# Fitting a minibinder to phosphoribosyl-AMP cyclohydrolase

The surface this binder covers on phosphoribosyl-AMP cyclohydrolase is made of the end of a helix and several neighbouring loops. The 92-residue minibinder meets it mainly with a four-stranded sheet. All structures and binding changes here are computed, not measured.

Target sequence: MSRAEGSSPSITAGDVAAAQKEWSDRLIAIGKTFSDGGDYKAVAQATLDALYGYASGFDVLFKPTKAADKAIRLTEAEAASYFVGDGCCAEDKGFALAPYTAVKWDNKGAIFHGDSATAMGEYTFTDAAGGETKAEYTFQYAKAAGGSLKIVVHHSSLPYKK

Starting binder: MNPLVKKMLEKVEEEVGEVKEFYAELKLVIKNPDNEVYHAEMELRTKDGKKYKAIAYIRKNVKTGKMVVHLPELEELPPDTELKLKGEYANR

Here is the predicted structure of the unmutated complex.
């Protein structure tokens, strides 16, 4: 079935899958840099610059999985603090410094509208000790001036406990 | 006291106060030419009677002995929890 004339999302499901893979690769790289004794904070900063909209002129709404006291991270510094610690917020244990070795994605659904896409699903993190943590995500992407996708919404939570 | 456990305990105490009793287990999980990374699990009771489970990754530089501890998990346990981690390291 052909698409309606003049209607095509500028972001595809393939673009979202690639963004998810890149996010996984970058998270793992921060942890590997930690394990290697390298400058993992610089790697985390570069990751935020590349993948999130903070440095690209977008507002970013970020609620990471394991933040309670300052649950909403509206600045890049607050996001960096969450991922690698030693920043704005004493609660931050350095999520990326587990370190993780794999992330498995189970995209449950996505909405594509213009140059925006929203994906919702579950991801499972495997750490270096073989432990697994499952969480539920919402990511929203926007297309930046150069054509790359930037995360503008990231909400992550542990599954509800009954 | 094992130096890795001591370093982890110092980090835990920064978060929860003086630890009266603990049990810990260590496992080497990454070995690089210059660094070792240990997974550490600790169950503990603070001086004020609260109980916690902690998980850390400890990176040790094999040439200098410098250690960096990251605590991805530090969870308060129910007060009636019996501390029963039977690791190699304890303060009894």
């Amino acid at each position: 079935m052909s698409r309606a004339e003049g209607s095509s999302p500028s972001i595809t499901a393939g673009d979202v899958a690639a963004a998810q893979k890149e996010w996984s690769d970058r998270l793992i790289a921060i942890g590997k840099t930690f394990s290697d004794g390298g400058d993992y904070k610089a790697v985390a900063q570069a990751t935020l610059d590349a993948l999130y909209g903070y440095a690209s002129g977008f507002d970013v709404l970020f609620k990471p999985t394991k933040a309670a006291d300052k649950a909403i991270r509206l600045t890049e510094a607050e996001a960096a603090s969450y991922f690698v610690g030693d920043g704005c917020c004493a609660e931050d244990k350095g999520f990326a410094l587990a370190p993780y070795t794999a992330v498995k994605w189970d995209n449950k659904g996505a909405i594509f509208h213009g140059d925006s896409a929203t994906a919702m699903g579950e991801y499972t993190f495997t750490d270096a000790a073989g432990g697994e943590t499952k969480a539920e995500y919402t990511f929203q992407y926007a297309k930046a001036a150069g054509g790359s996708l930037k995360i503008v919404v990231h909400h992550s939570s542990l599954p509800y406990k009954k | 006291m094992n130096p890795l456990v001591k370093k982890m305990l110092e980090k835990v105490e920064e978060e929860v106060g003086e630890v009266k009793e603990f049990y810990a287990e260590l496992k080497l999980v990454i070995k690089n030419p210059d660094n070792e990374v240990y997974h550490a699990e600790m169950e503990l009771r603070t001086k004020d009677g609260k109980k916690y489970k902690a998980i850390a990754y400890i990176r040790k530089n094999v040439k200098t002995g410098k250690m960096v501890v990251h605590l991805p998990e530090l969870e308060e346990l129910p007060p009636d929890t019996e501390l029963k981690l039977k690791g190699e390291y304890a303060n009894r």

Every swap is made in the binder, and each design is compared with the parent, meaning the best design so far.

## Strands 3 and 4 against the target loops

The first design is H70→A/L71→Q. Binder H70 rests on target F34 and L97 and hydrogen-bonds to Y40, while binder L71 grazes target K93. In this variant, the predicted hold is stronger, so it becomes the parent. A70 only brushes the target, but Q71 settles against target K93, binder V68 reaches target F34, and binder E73 pairs with target K66. Removing the ring may let the strand seat better.

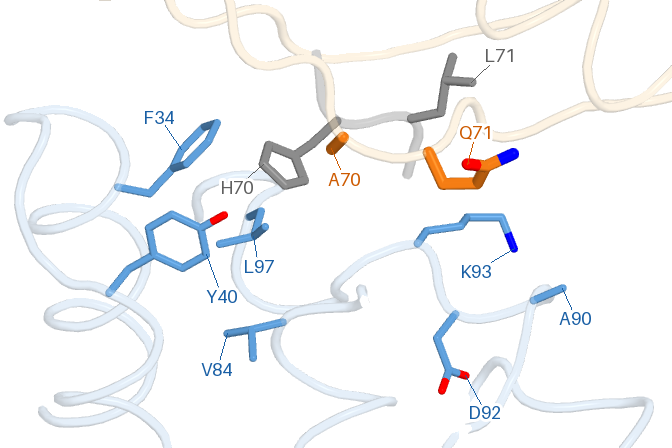
H70→A/L71→Q near target F34, Y40, K93 and L97, with old side chains gray, new ones orange and target residues blue. Here and below, any dashes link polar atoms that lie close in one sampled model; the text counts only contacts that most of the models share.

Y57→R/Q71→E replaces that glutamine and a tyrosine that lies on target A98 and P99 and hydrogen-bonds to D127 and the A129 backbone. The change sharply decreases predicted affinity. The model finds no reliable placement, perhaps because two new charges are costly to bury.

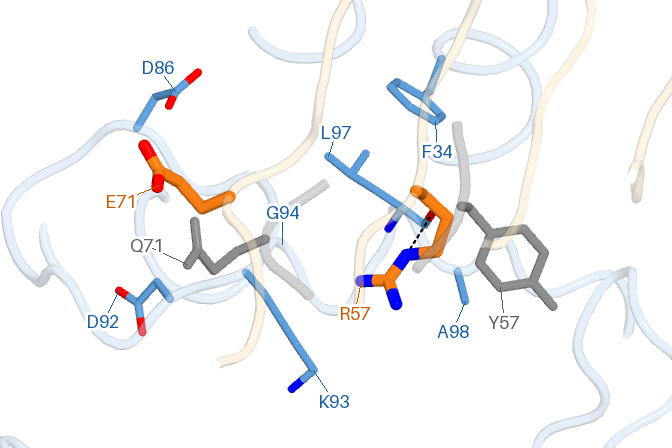
Y57→R/Q71→E near target K93, L97 and A98.

Y57→W/E73→D changes the same tyrosine and shortens the glutamate paired with target K66. The computed verdict is beneficial, and both swaps stay. W57 spans target A98, P99 and D127 through A129, hydrogen-bonding to the A98 backbone, while D73 hardly reaches target K66. The broader ring plausibly outweighs the lost salt bridge.

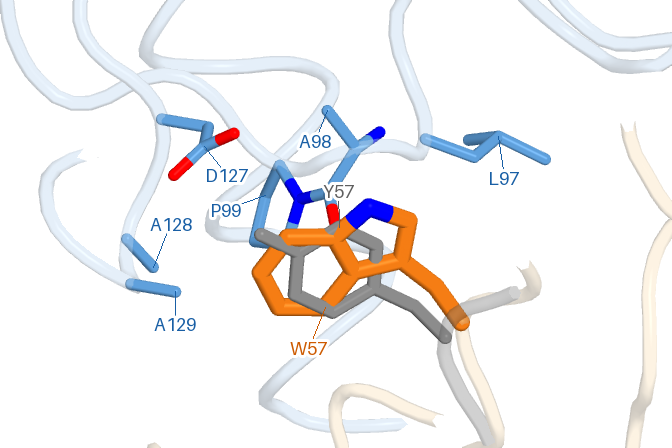
Y57→W beside target A98, P99 and D127 through A129.

In V68→K/P72→M, the valine now only skims target F34, and the proline has no lasting contact. The modelled hold is much weaker. K68 forms a salt bridge with target D86, and M72 grazes target K93. The ion pair may not repay the cost of putting a charge beside a phenyl ring.

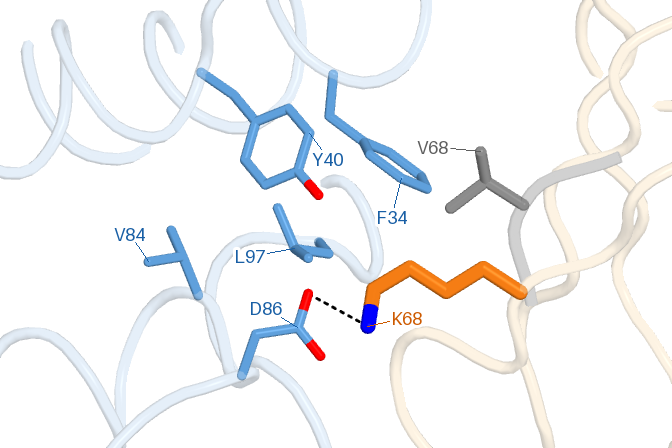
V68→K near target F34, Y40 and D86.

M8→L/V68→N changes that valine again, plus a helix methionine with no stable target contact. Predicted affinity decreases. L8 makes no stable contact either, and N68 brushes target F34 and Y40. Position 68 seems to prefer a nonpolar side chain, though an effect of L8 on the fold is possible.

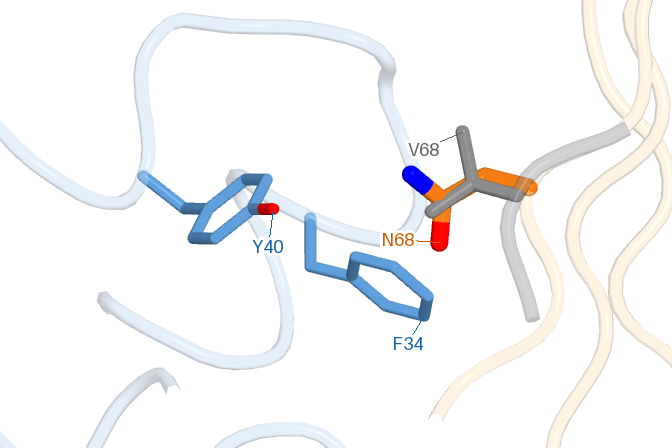
V68→N beside target F34 and Y40.

## Strand 1 and the end of the target helix

V29→A/I30→W alters two residues lying against target A128, with the valine also covering A129. The model's verdict is strongly detrimental. A29 keeps its partners, but W30 leans on target S35. Binder K27 gains a hydrogen bond to the target A129 backbone, while binder N32 loses its bond to the target S35 backbone. The indole may crowd the helix end.

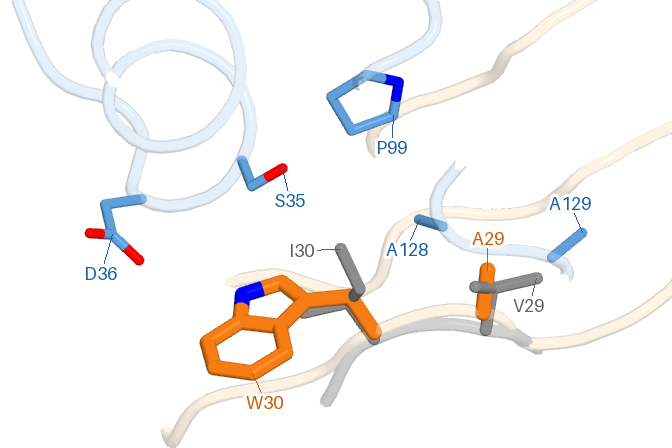
V29→A/I30→W near target S35, A128 and A129.

K27→L/I30→E replaces a lysine that grazes target A129 and the isoleucine on target A128. The expected hold is weaker. L27 remains peripheral, and E30 sits close to target D36, so a nonpolar contact is probably traded for repulsion.

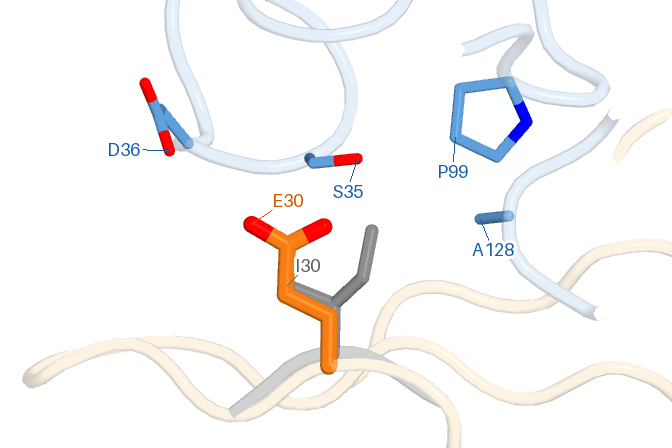
I30→E near target D36 and A128.

I30→V/R59→H trims the same isoleucine and replaces an arginine that lies along target F34 and G37, hydrogen-bonding to the F34 backbone. Predicted affinity drops steeply. No dependable binding mode emerges; histidine may be too short to reach that carbonyl.

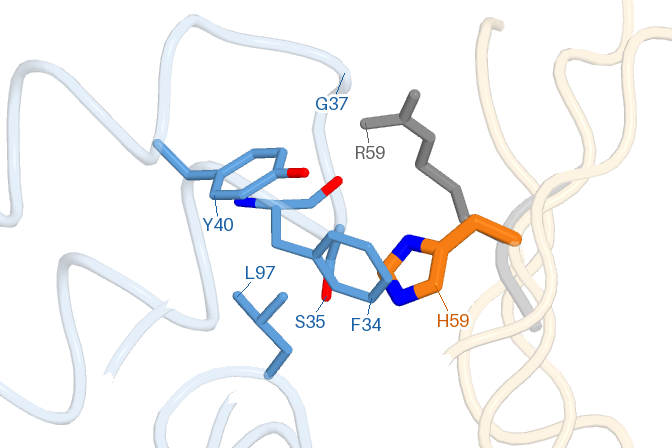
R59→H, overlaid on the parent's pose, near target F34, S35 and G37.

I30→V/N35→D combines that trim with a swap of the asparagine bonded to the target D36 backbone. The computed verdict is very unfavorable. V30 leaves target A128, and D35 makes only glancing contacts. Aspartate lacks asparagine's donor group, which likely matters among the exposed carbonyls of a helix end.

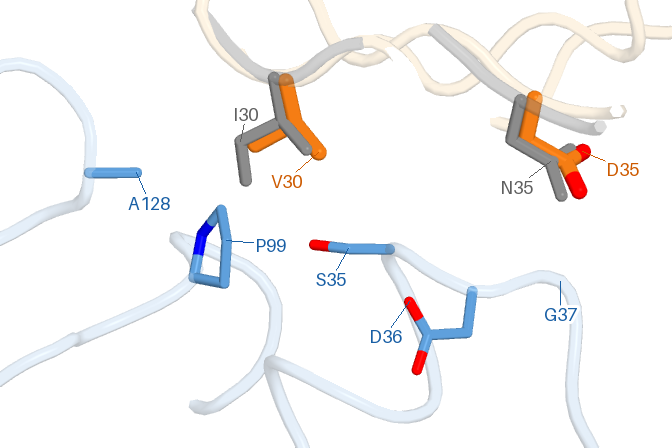
I30→V/N35→D near target S35, D36, G37 and A128.

## The rim of the interface

L4→K/P72→M changes two residues without persistent target contacts. The predicted hold is stronger, and this is the new parent. K4 stays out of the interface and M72 grazes target K93, but binder Q71 now hydrogen-bonds to the target F95 backbone and touches L97. Losing proline may let strand 4 adjust. The result also casts suspicion on K68 in the earlier design containing M72.

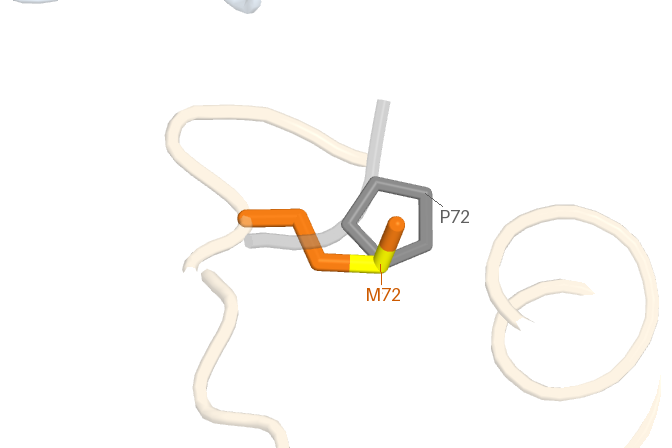
P72→M, with no target residue close enough to draw.

N32→E/N35→H replaces two amides: the first bonds to target D36 and the S35 backbone, the second to the D36 backbone. Modelled affinity falls greatly. E32 disengages, although H35 lies against the helix and bonds to the target S35 backbone. One histidine apparently cannot replace both donors, especially with a new acid near target D36.

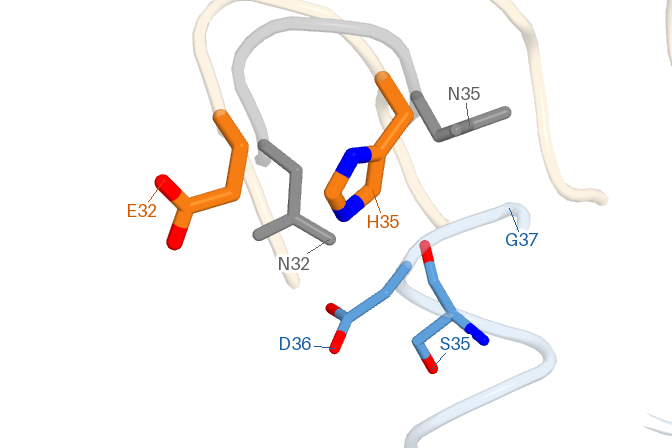
N32→E/N35→H beside target S35, D36 and G37.

## Around target F34 and L97

In K27→M/V68→L, the lysine skims target A129, and the valine sits on target F34 in this parent. The predicted verdict is detrimental. M27 rests on target A129 and L68 still meets target F34, so the contacts do not explain the loss.

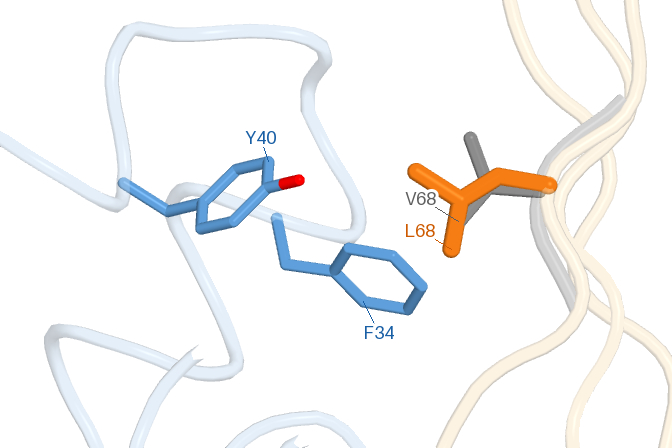
V68→L beside target F34 and Y40.

V37→I/R59→K enlarges a valine resting on target S35 and replaces the arginine bonded to target F34. The computed hold is far weaker. The complex has no convincing arrangement. Lysine keeps the charge, so arginine's reach and flat, donor-rich head may be what counts, though I37 could also crowd the helix.

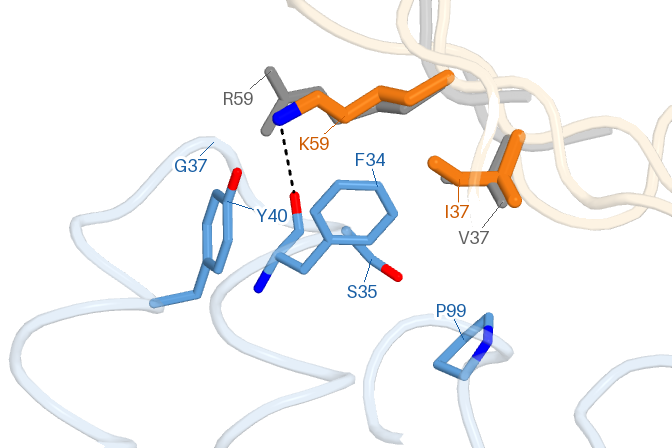
V37→I/R59→K near target F34, S35 and G37.

K27→I/R59→M replaces the lysine near target A129 and that same arginine. Expected affinity decreases sharply. Again the model cannot place the binder with confidence. Methionine offers length without a donor, which fits a need for the arginine's hydrogen bond.

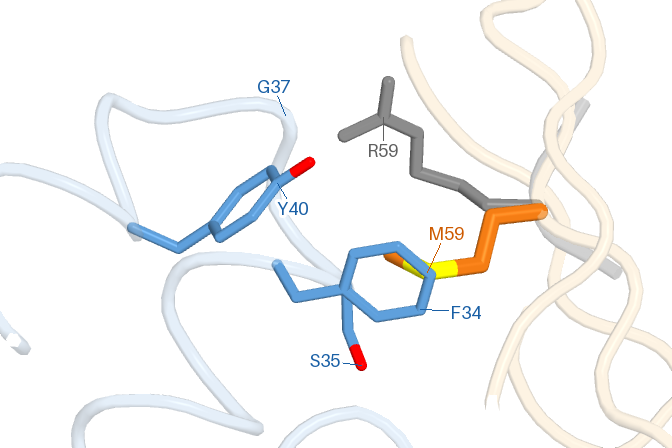
R59→M, overlaid on the parent's pose, near target F34, G37 and Y40.

V29→I/A70→G enlarges the valine on target A128 and A129 and removes a methyl group that now presses on target F34 and L97. The modelled verdict is beneficial, and both swaps carry forward. I29 keeps the same partners, and G70 touches the target only lightly. Binder Q71 gains a backbone-to-backbone hydrogen bond with target L97, and binder D73 meets target K66. Glycine may let the two main chains approach more closely.

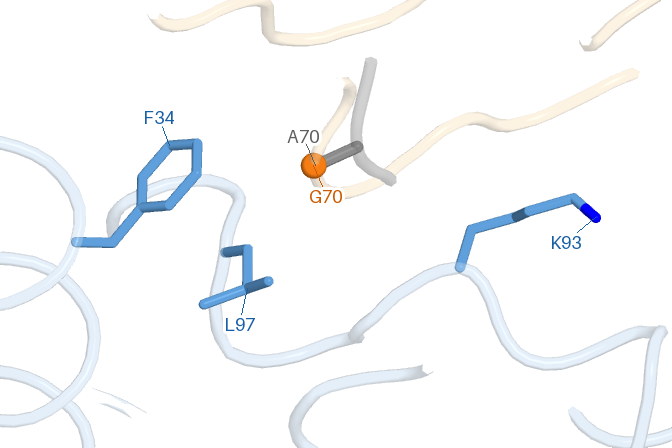
A70→G near target F34, K93 and L97.

G70→A/Q71→I restores that methyl and replaces the glutamine, which now pairs its backbone with target K93 and L97 and hydrogen-bonds to Y100 and the F95 backbone. The predicted hold is much weaker. A70 rests on target L97 and I71 on target K93, with none of those bonds left. Losing this network is the likely cause, though the methyl may contribute.

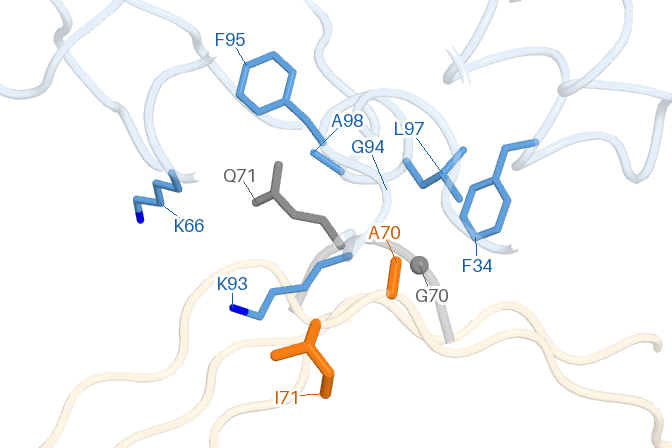
G70→A/Q71→I near target K93, G94, F95, L97 and A98.

## The interface as a whole

The best design carries L4→K/V29→I/Y57→W/H70→G/L71→Q/P72→M/E73→D. It is predicted to bind far better than the start, with a confidently modelled interface.

Its sequence: MNPKVKKMLEKVEEEVGEVKEFYAELKLIIKNPDNEVYHAEMELRTKDGKKYKAIAWIRKNVKTGKMVVGQMDLEELPPDTELKLKGEYANR

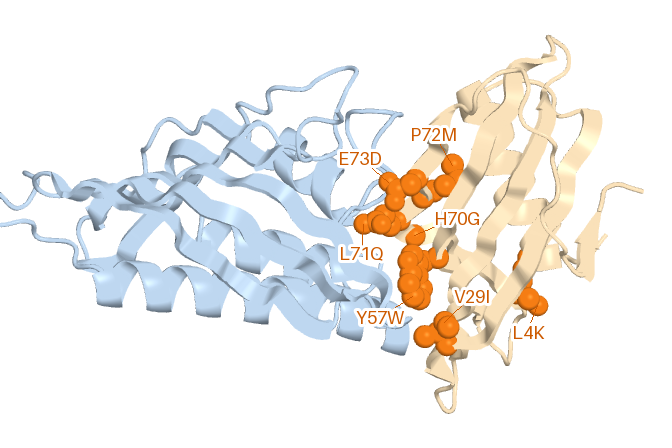
The whole complex, with the target pale blue, the binder pale orange and side chains that differ from the start as orange spheres.

Since the swaps come in pairs, preferences at single positions are inferences. At the target's helix end, F34 through G37, the predictions favor hydrogen-bond donors: binder N32, N35 and R59. Over target A98, P99, A128 and A129, they favor a broad aromatic at binder position 57 and branched nonpolar residues at 29 and 30. Along the target loop from K93 to Y100, they favor a tiny residue at binder position 70, glutamine at 71 and probably methionine over proline at 72, with valine kept at 68 against target F34.

The predictions argue against acids or a bulky ring near target S35 and D36, against polar residues at binder position 68, and against giving up the hydrogen bonds of binder R59 or Q71.